# Exploring a nanobody interface with a DUF5615 domain-containing protein

The target was a DUF5615 domain-containing protein from Pseudomonadota.

Target sequence: MKILVDEDSQARKQLDVLRGAGHDVVSIAELDRNGSLDPEVFVLAQSSQRVLLTHNVADFHALALACPGHHGVIAIYRDGDPRKNMNYRDIGRAVSKLEASGVLISGQFHVLNHWR

Starting nanobody, numbered sequentially along the chain: QVQLQESGGGLVQAGGSLRLSCAASGTISIYDLMGWYRQAPGKEREFVATITYRGLTNYADSVKGRFTISRDNAKNTVYLQMNSLKPEDTAVYYCAVLRLLGGPRMYWGQGTQVTVSS

Backbone model:
Amino acid sequence: MKILVDEDSQARKQLDVLRGAGHDVVSIAELDRNGSLDPEVFVLAQSSQRVLLTHNVADFHALALACPGHHGVIAIYRDGDPRKNMNYRDIGRAVSKLEASGVLISGQFHVLNHWR
Amino acid sequence: QVQLQESGGGLVQAGGSLRLSCAASGTISIYDLMGWYRQAPGKEREFVATITYRGLTNYADSVKGRFTISRDNAKNTVYLQMNSLKPEDTAVYYCAVLRLLGGPRMYWGQGTQVTVSS
Repeated sequence: MKILVDEDSQARKQLDVLRGAGHDVVSIAELDRNGSLDPEVFVLAQSSQRVLLTHNVADFHALALACPGHHGVIAIYRDGDPRKNMNYRDIGRAVSKLEASGVLISGQFHVLNHWR
Repeated sequence: QVQLQESGGGLVQAGGSLRLSCAASGTISIYDLMGWYRQAPGKEREFVATITYRGLTNYADSVKGRFTISRDNAKNTVYLQMNSLKPEDTAVYYCAVLRLLGGPRMYWGQGTQVTVSS
């Protein structure tokens, strides 16, 4: 999967796990775009033909609904109890499960937590 | 609150050009996404182009290379330059703003008719 990883999700270990699983991954920092606003991140993902991976659910849900020409948004909810959050490996496995399921990703908004 | 007024629509021959304008009254923030959508008779409203406050753009595949979205932040105005027009571009064109701050909300203009004759 070709993935753009949002600034809130771009820890080095997360990128390593996703790349180790065979995904083509680029982060906002690697594009020299740290400090980009959510509409800018969304447009960058679309123009680079990448699925967006993010922890910012509300903004990207709204952007995805308003702009259906995107390549997919994969959003991750954070729990109030951090022990319940997916770790880097959990996220990597969930992304791979979502891809392997054969569900449509382009133009869709997916909650990654459902794939853990 | 944002109000949007489109202008520049009309009748044009196939292969011709039009430039649409959308003036926004009220405050447009750096967090807002502006764009153009269109609706042909009997079809759903479809995405045409978007532009961020800082000028990042995206286009529907059907208009890439023919249409150009731009903006003038000093005038709170967004433009759509439409070249090489085809009859299938015939639609009502809507300007829109997606406001993210304070809960996501979509604001629409009233639309301007574009008719491309063969």

All structures and changes in binding described here were predicted by computation, and none was checked by measurement.

## CDR1 and CDR2 near target L37, E40 and Q46

Step 1 combined Y31->F and N58->K in the starting nanobody, and the predicted effect was strongly negative. Binder Y31 had rested against target L37, while binder N58 had hydrogen-bonded to target Q46. The variant could not be placed reliably on the target, leaving it unclear whether the missing hydroxyl or the longer, charged lysine mattered more.

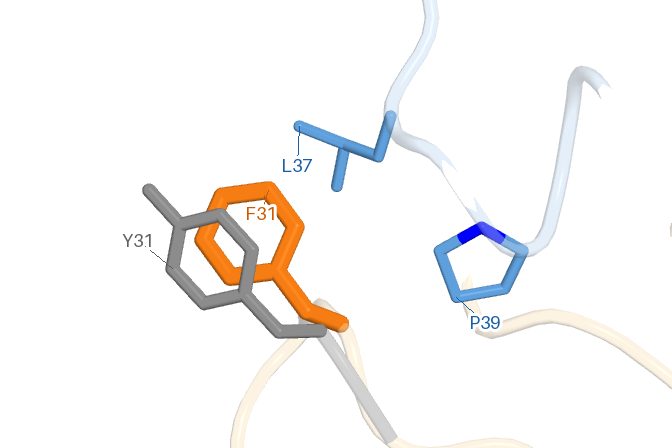
Y31->F near target L37 and P39, overlaid on the earlier pose, with the old side chain gray, the new one orange and target residues blue. Dashes in these pictures mark polar contacts in a single prediction; the text counts only contacts that most of the models share.

Step 2 tried Y31->F with R54->W and T57->S, a set predicted to be severely damaging. No dependable binding mode emerged. Tryptophan could not supply the salt bridge between binder R54 and target E40, and binder T57 had only grazed target V43. Both steps shared Y31->F, but neither tested it alone.

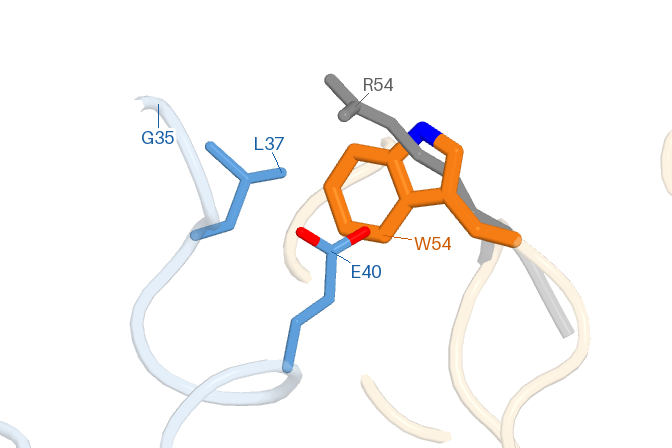
R54->W near target G35, L37 and E40, overlaid on the earlier pose.

## CDR3 beside target A66

M106->Q, the only mutation in step 3, was predicted to be advantageous. The binder's new glutamine lay against target A66, as methionine had, while the hydrogen bond from binder N58 to target Q46 disappeared. A polar side chain may suit this spot better, though the contacts do not explain the gain. This variant became the current lead.

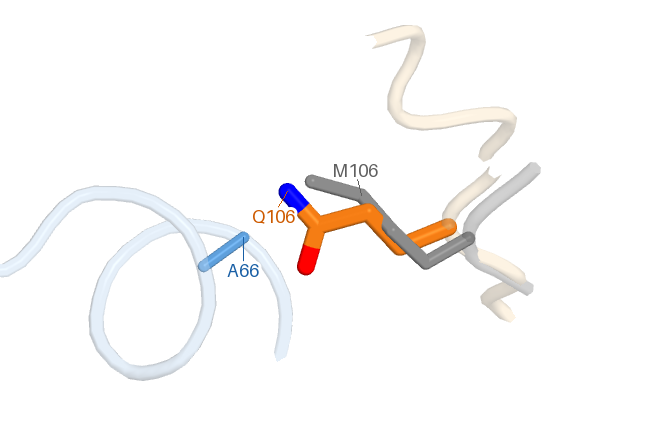
M106->Q beside target A66.

## Around target P39, E40 and the A62–A66 stretch

For step 4, which brought together R54->L, N58->F and P104->S, the predicted effect was sharply negative. In the current lead, these binder positions had paired with target E40, touched Q46 and leaned on A62, respectively. The variant had no trustworthy pose, so the loss could not be traced to any one mutation.

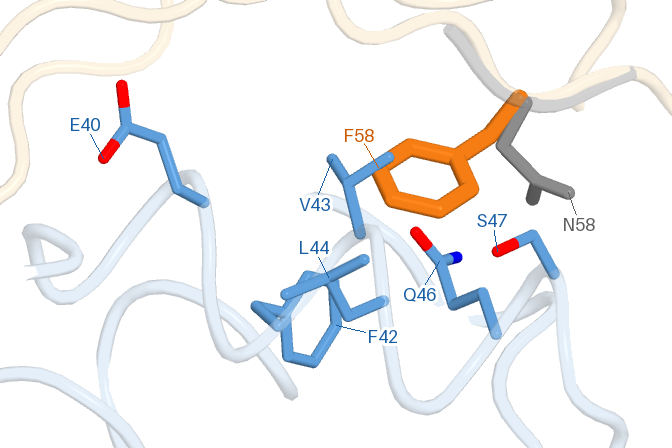
N58->F near target V43, Q46 and S47, overlaid on the earlier pose.

Step 5 made the conservative swap R54->K, which was predicted to be damaging. Lysine kept the salt bridge to target E40 and also packed against that residue, so the contacts offer no clear cause. Keeping a positive charge was evidently not enough to match arginine.

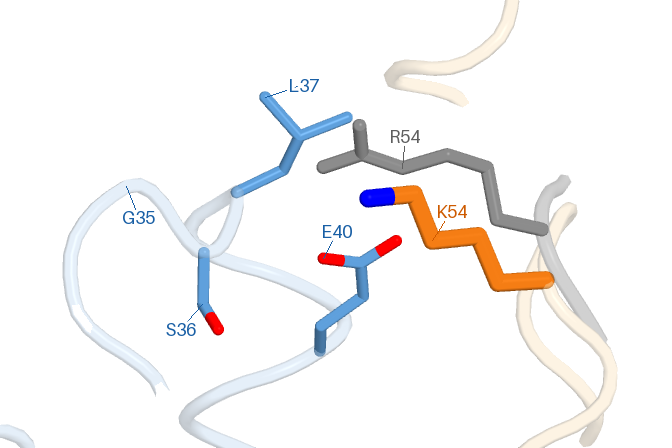
R54->K near target S36, L37 and E40.

L33->F and L98->R came together in step 6, with a strongly negative predicted effect. Binder L33 had sat against target P39, and binder L98 against target L63 and A66. The variant's placement was uncertain, but a larger ring and a charged side chain may have been hard to accommodate on this nonpolar surface.

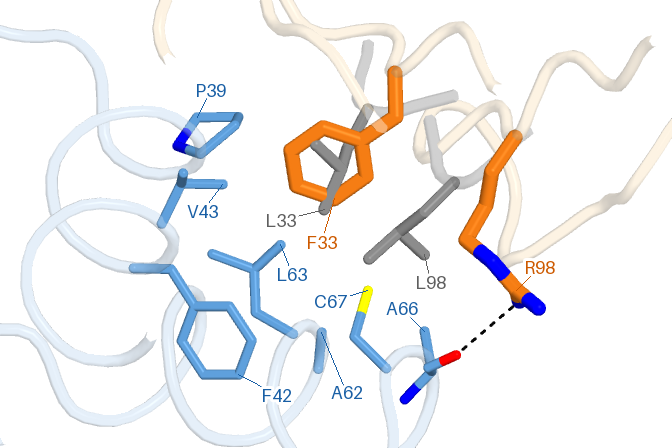
L33->F and L98->R near target P39, L63 and A66.

## The binder's CDR1 and CDR2 along the target helix and C67 loop

Step 7 introduced I30->R, R54->L and N58->F, and the predicted effect was positive. Binder R30 lay against target L37, as isoleucine had, and L54 replaced the salt bridge to target E40 with simple packing. Binder F58 kept the contact with target Q46 and reached further, to C67 and G69. Framework F47 and CDR2 T50 now met target C67 too, and binder Y37 packed against target A66 as L98 drew away from it.

The broader contact with the target loop plausibly helped, although the mutations were not separated. R54->L and N58->F had also appeared in step 4, so their outcome depended on what accompanied them. All three mutations entered the current lead.

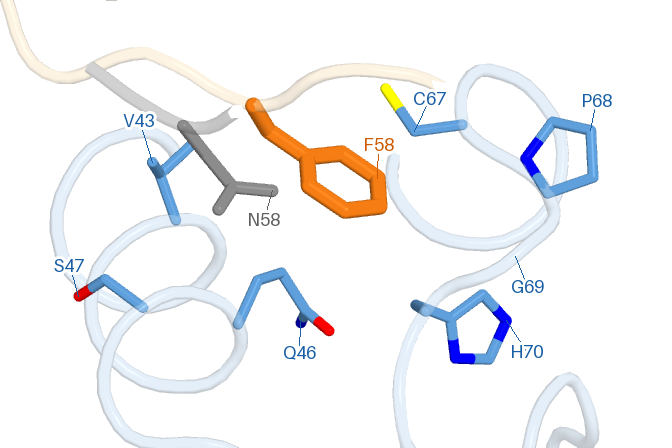
N58->F near target Q46, C67 and G69.

Step 8 paired Y31->S with P104->S and was predicted to be advantageous. Binder S31 only brushed target L37 and P39, and S104 only brushed A62, where the old side chains had packed against L37 and A62. Binder R30 also left target L37, and Y37 stopped packing against A66. Fewer contacts do not readily explain a gain, though small polar residues may have let the loops settle more comfortably.

Both serines were carried forward. Since P104->S had been part of step 4, that earlier result was no verdict on the mutation itself.

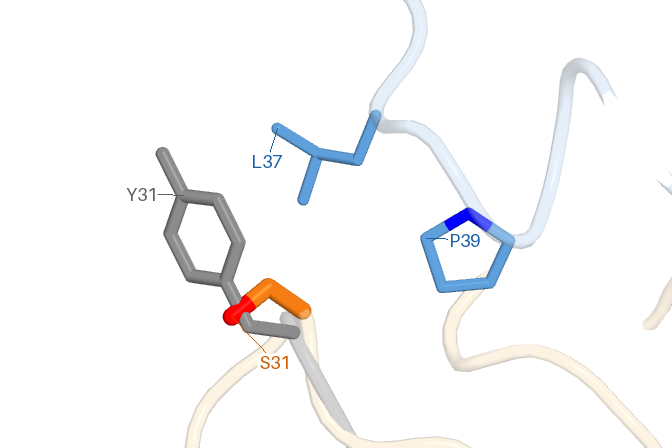
Y31->S near target L37 and P39.

In step 9, Y53->F was predicted to be tolerated, with no appreciable change. Either ring made only a glancing contact with target E40, suggesting that the binder's hydroxyl contributed little there. The current lead kept its tyrosine.

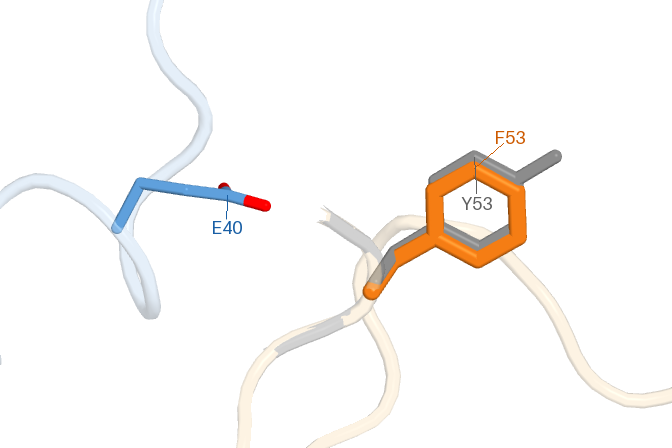
Y53->F near target E40.

The predicted effect of F58->L in step 10 was negative. In the current lead, binder F58 spanned target V43, Q46, C67 and G69, whereas leucine reached only Q46. This single mutation suggests that being hydrophobic was not sufficient: the broad ring probably helped bridge the target's helix and the neighboring loop. F58 stayed.

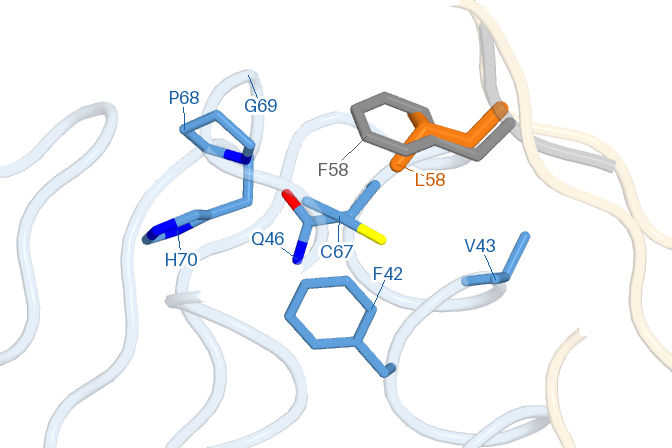
F58->L near target V43, Q46, C67 and G69.

## Binder positions 53, 101 and 105

Step 11 added Y53->F and L101->G to the current lead, and the predicted effect was neutral. Binder F53 again just skimmed target E40. L101 had made no lasting contact, and the glycine came only into marginal contact with target D59, so there was apparently little to lose. Neither mutation was kept.

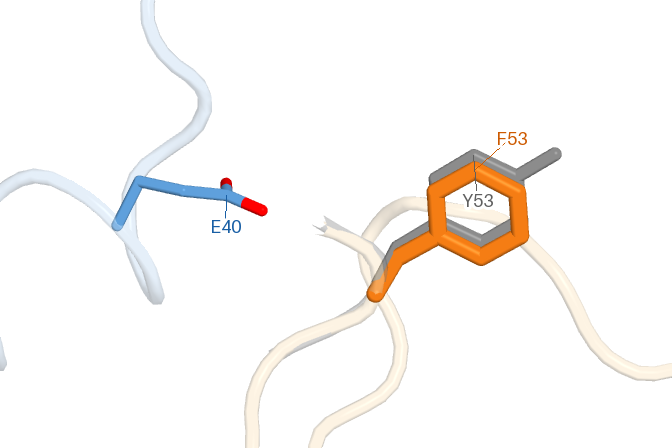
Y53->F beside target E40.

Y53->F with R105->K, in step 12, was predicted to be tolerated without bringing a gain. Binder position 53 remained at the fringe of target E40, and neither basic residue at 105 engaged the target consistently. The current lead was unchanged.

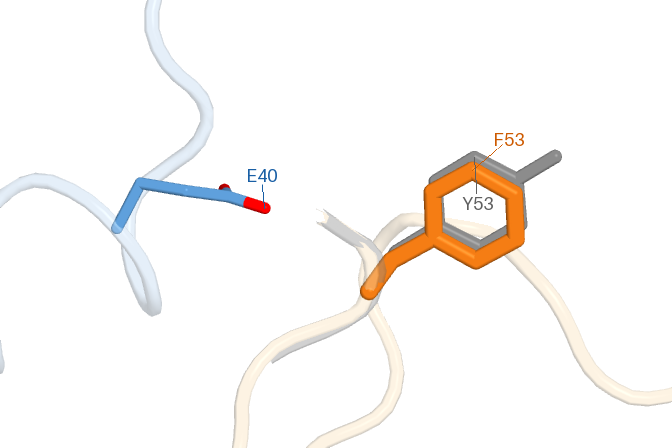
Y53->F and the nearby target residue E40.

Step 13 combined L101->G and R105->K, for an essentially neutral predicted effect. Binder G101 grazed target D59, while K105 found no steady partner. These CDR3 side chains appeared to carry little of the interface, and the pair was set aside.

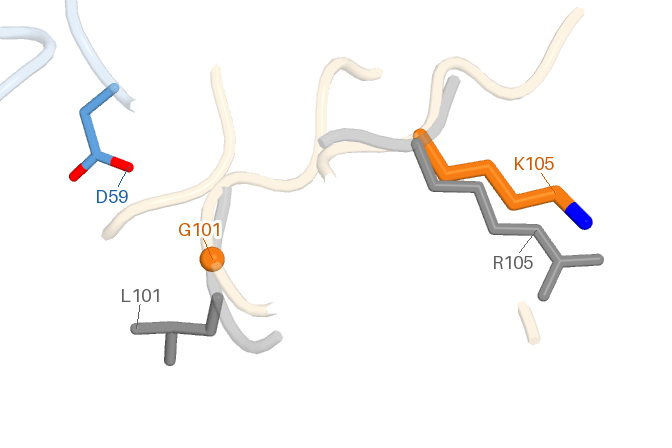
L101->G and R105->K, with target D59.

On its own in step 14, R105->K was predicted to make no real difference. Neither side chain held a contact with the target, and the swap preserved the charge. The current lead retained R105.

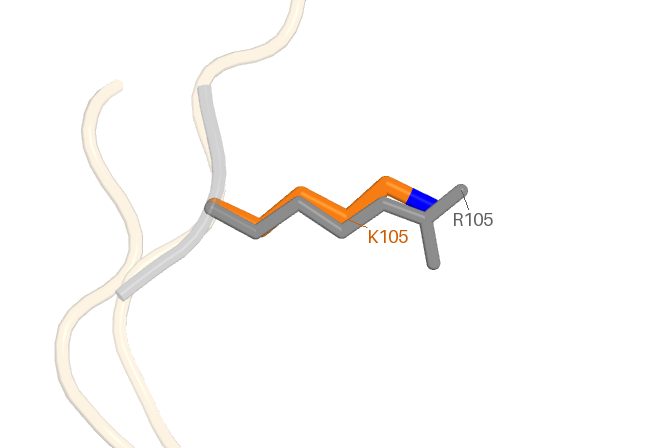
R105->K, with no target residue close enough to be drawn.

## CDR2 and CDR3 over target P39, V43 and L63

Step 15, T52->R with L54->E, was predicted to be highly damaging. Binder T52 had nestled against target P39, E40 and V43, and L54 against E40. No reliable pose was found for the variant. Arginine may have been too large for the threonine's niche, and glutamate may have been repelled by target E40, but the two effects could not be told apart.

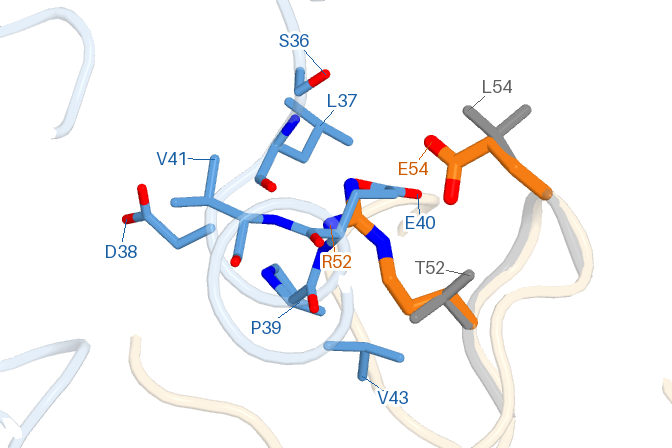
T52->R and L54->E near target P39, E40 and V43, overlaid on the earlier pose.

Step 16 applied S31->Y, L54->R and L56->Y, and the predicted effect was strongly negative. The first two restored starting residues along with their contacts: binder Y31 with target L37, and the R54 salt bridge with target E40. Binder Y56 still met target E40 and V43 but lost leucine's contact with L44. A poorer fit at 56 is one possible cause, though the reversions could also have contributed. Regaining a salt bridge did not ensure a better design.

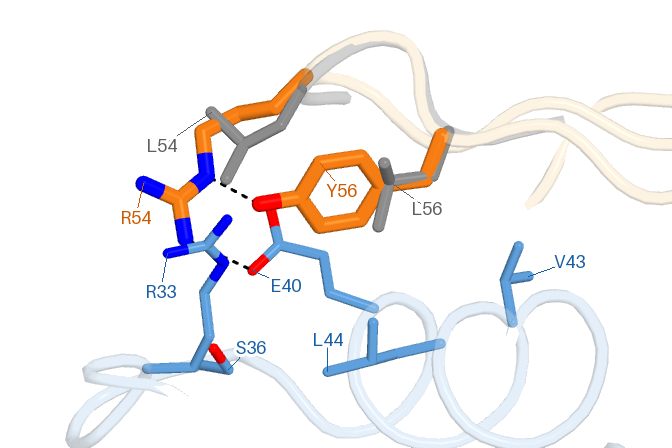
L56->Y and L54->R near target E40, V43 and L44.

T52->I, L98->I and L100->V made up step 17 and were predicted to be severely damaging. Binder T52 had contacted target P39, E40 and V43, L98 had contacted L63, and L100 had reached P39, D59 and L63. The variant could not be positioned with confidence. Although these swaps look mild, isoleucine and valine branch closer to the backbone than leucine, and isoleucine is larger than threonine and lacks its hydroxyl. Any of them might have disturbed a close fit.

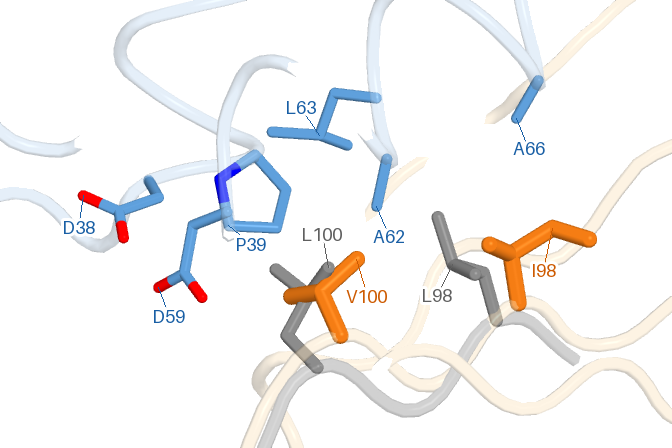
L100->V and L98->I near target P39, D59 and L63.

## What the target wants from a binder

The best design was the one from step 8, carrying I30->R, Y31->S, R54->L, N58->F, P104->S and M106->Q. It had a confidently modelled interface and was predicted to bind far better than the starting nanobody.

Final sequence: QVQLQESGGGLVQAGGSLRLSCAASGTISRSDLMGWYRQAPGKEREFVATITYLGLTFYADSVKGRFTISRDNAKNTVYLQMNSLKPEDTAVYYCAVLRLLGGSRQYWGQGTQVTVSS

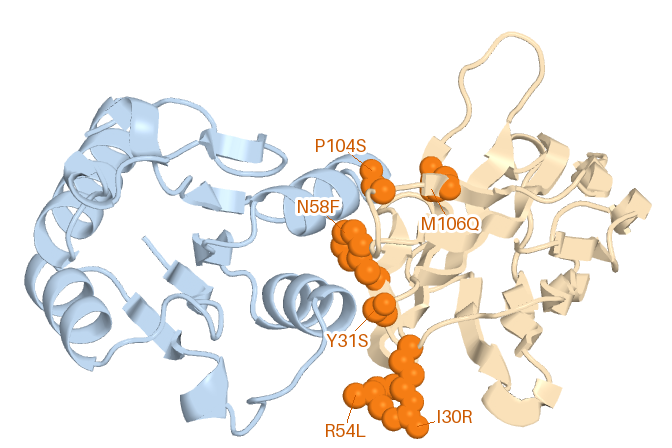
The final complex, with the target pale blue, the binder pale orange and side chains that differ from the start as orange spheres.

The predictions favor a largely nonpolar, closely fitted surface over the target's two helical stretches and the adjoining loop. The clearest preference is for phenylalanine over leucine at binder position 58, reaching target V43, Q46, C67 and G69. Binder F47 and T50 extend the contact with that loop, and Y37 hydrogen-bonds to the backbone of target A66.

Along the first helix, the favored design has a compact threonine at binder position 52 and leucines at 33, 54 and 56, together covering target P39, E40, V43 and L44. Target E40 does not appear to require a salt bridge. Binder L98 and L100 cover target L63, with L100 also reaching P39 and D59. At the margins, the predictions favor glutamine at binder position 106 and, as a pair, serines at 31 and 104. The swaps tried at 53, 101 and 105 made little difference.

The predictions argue against shrinking F58 to leucine, or using lysine in place of arginine at 54. They also advise caution with extra bulk, charge or altered branching at binder positions 33, 52, 56, 98 and 100, and with an acidic residue facing target E40, though those changes were only tested in combinations.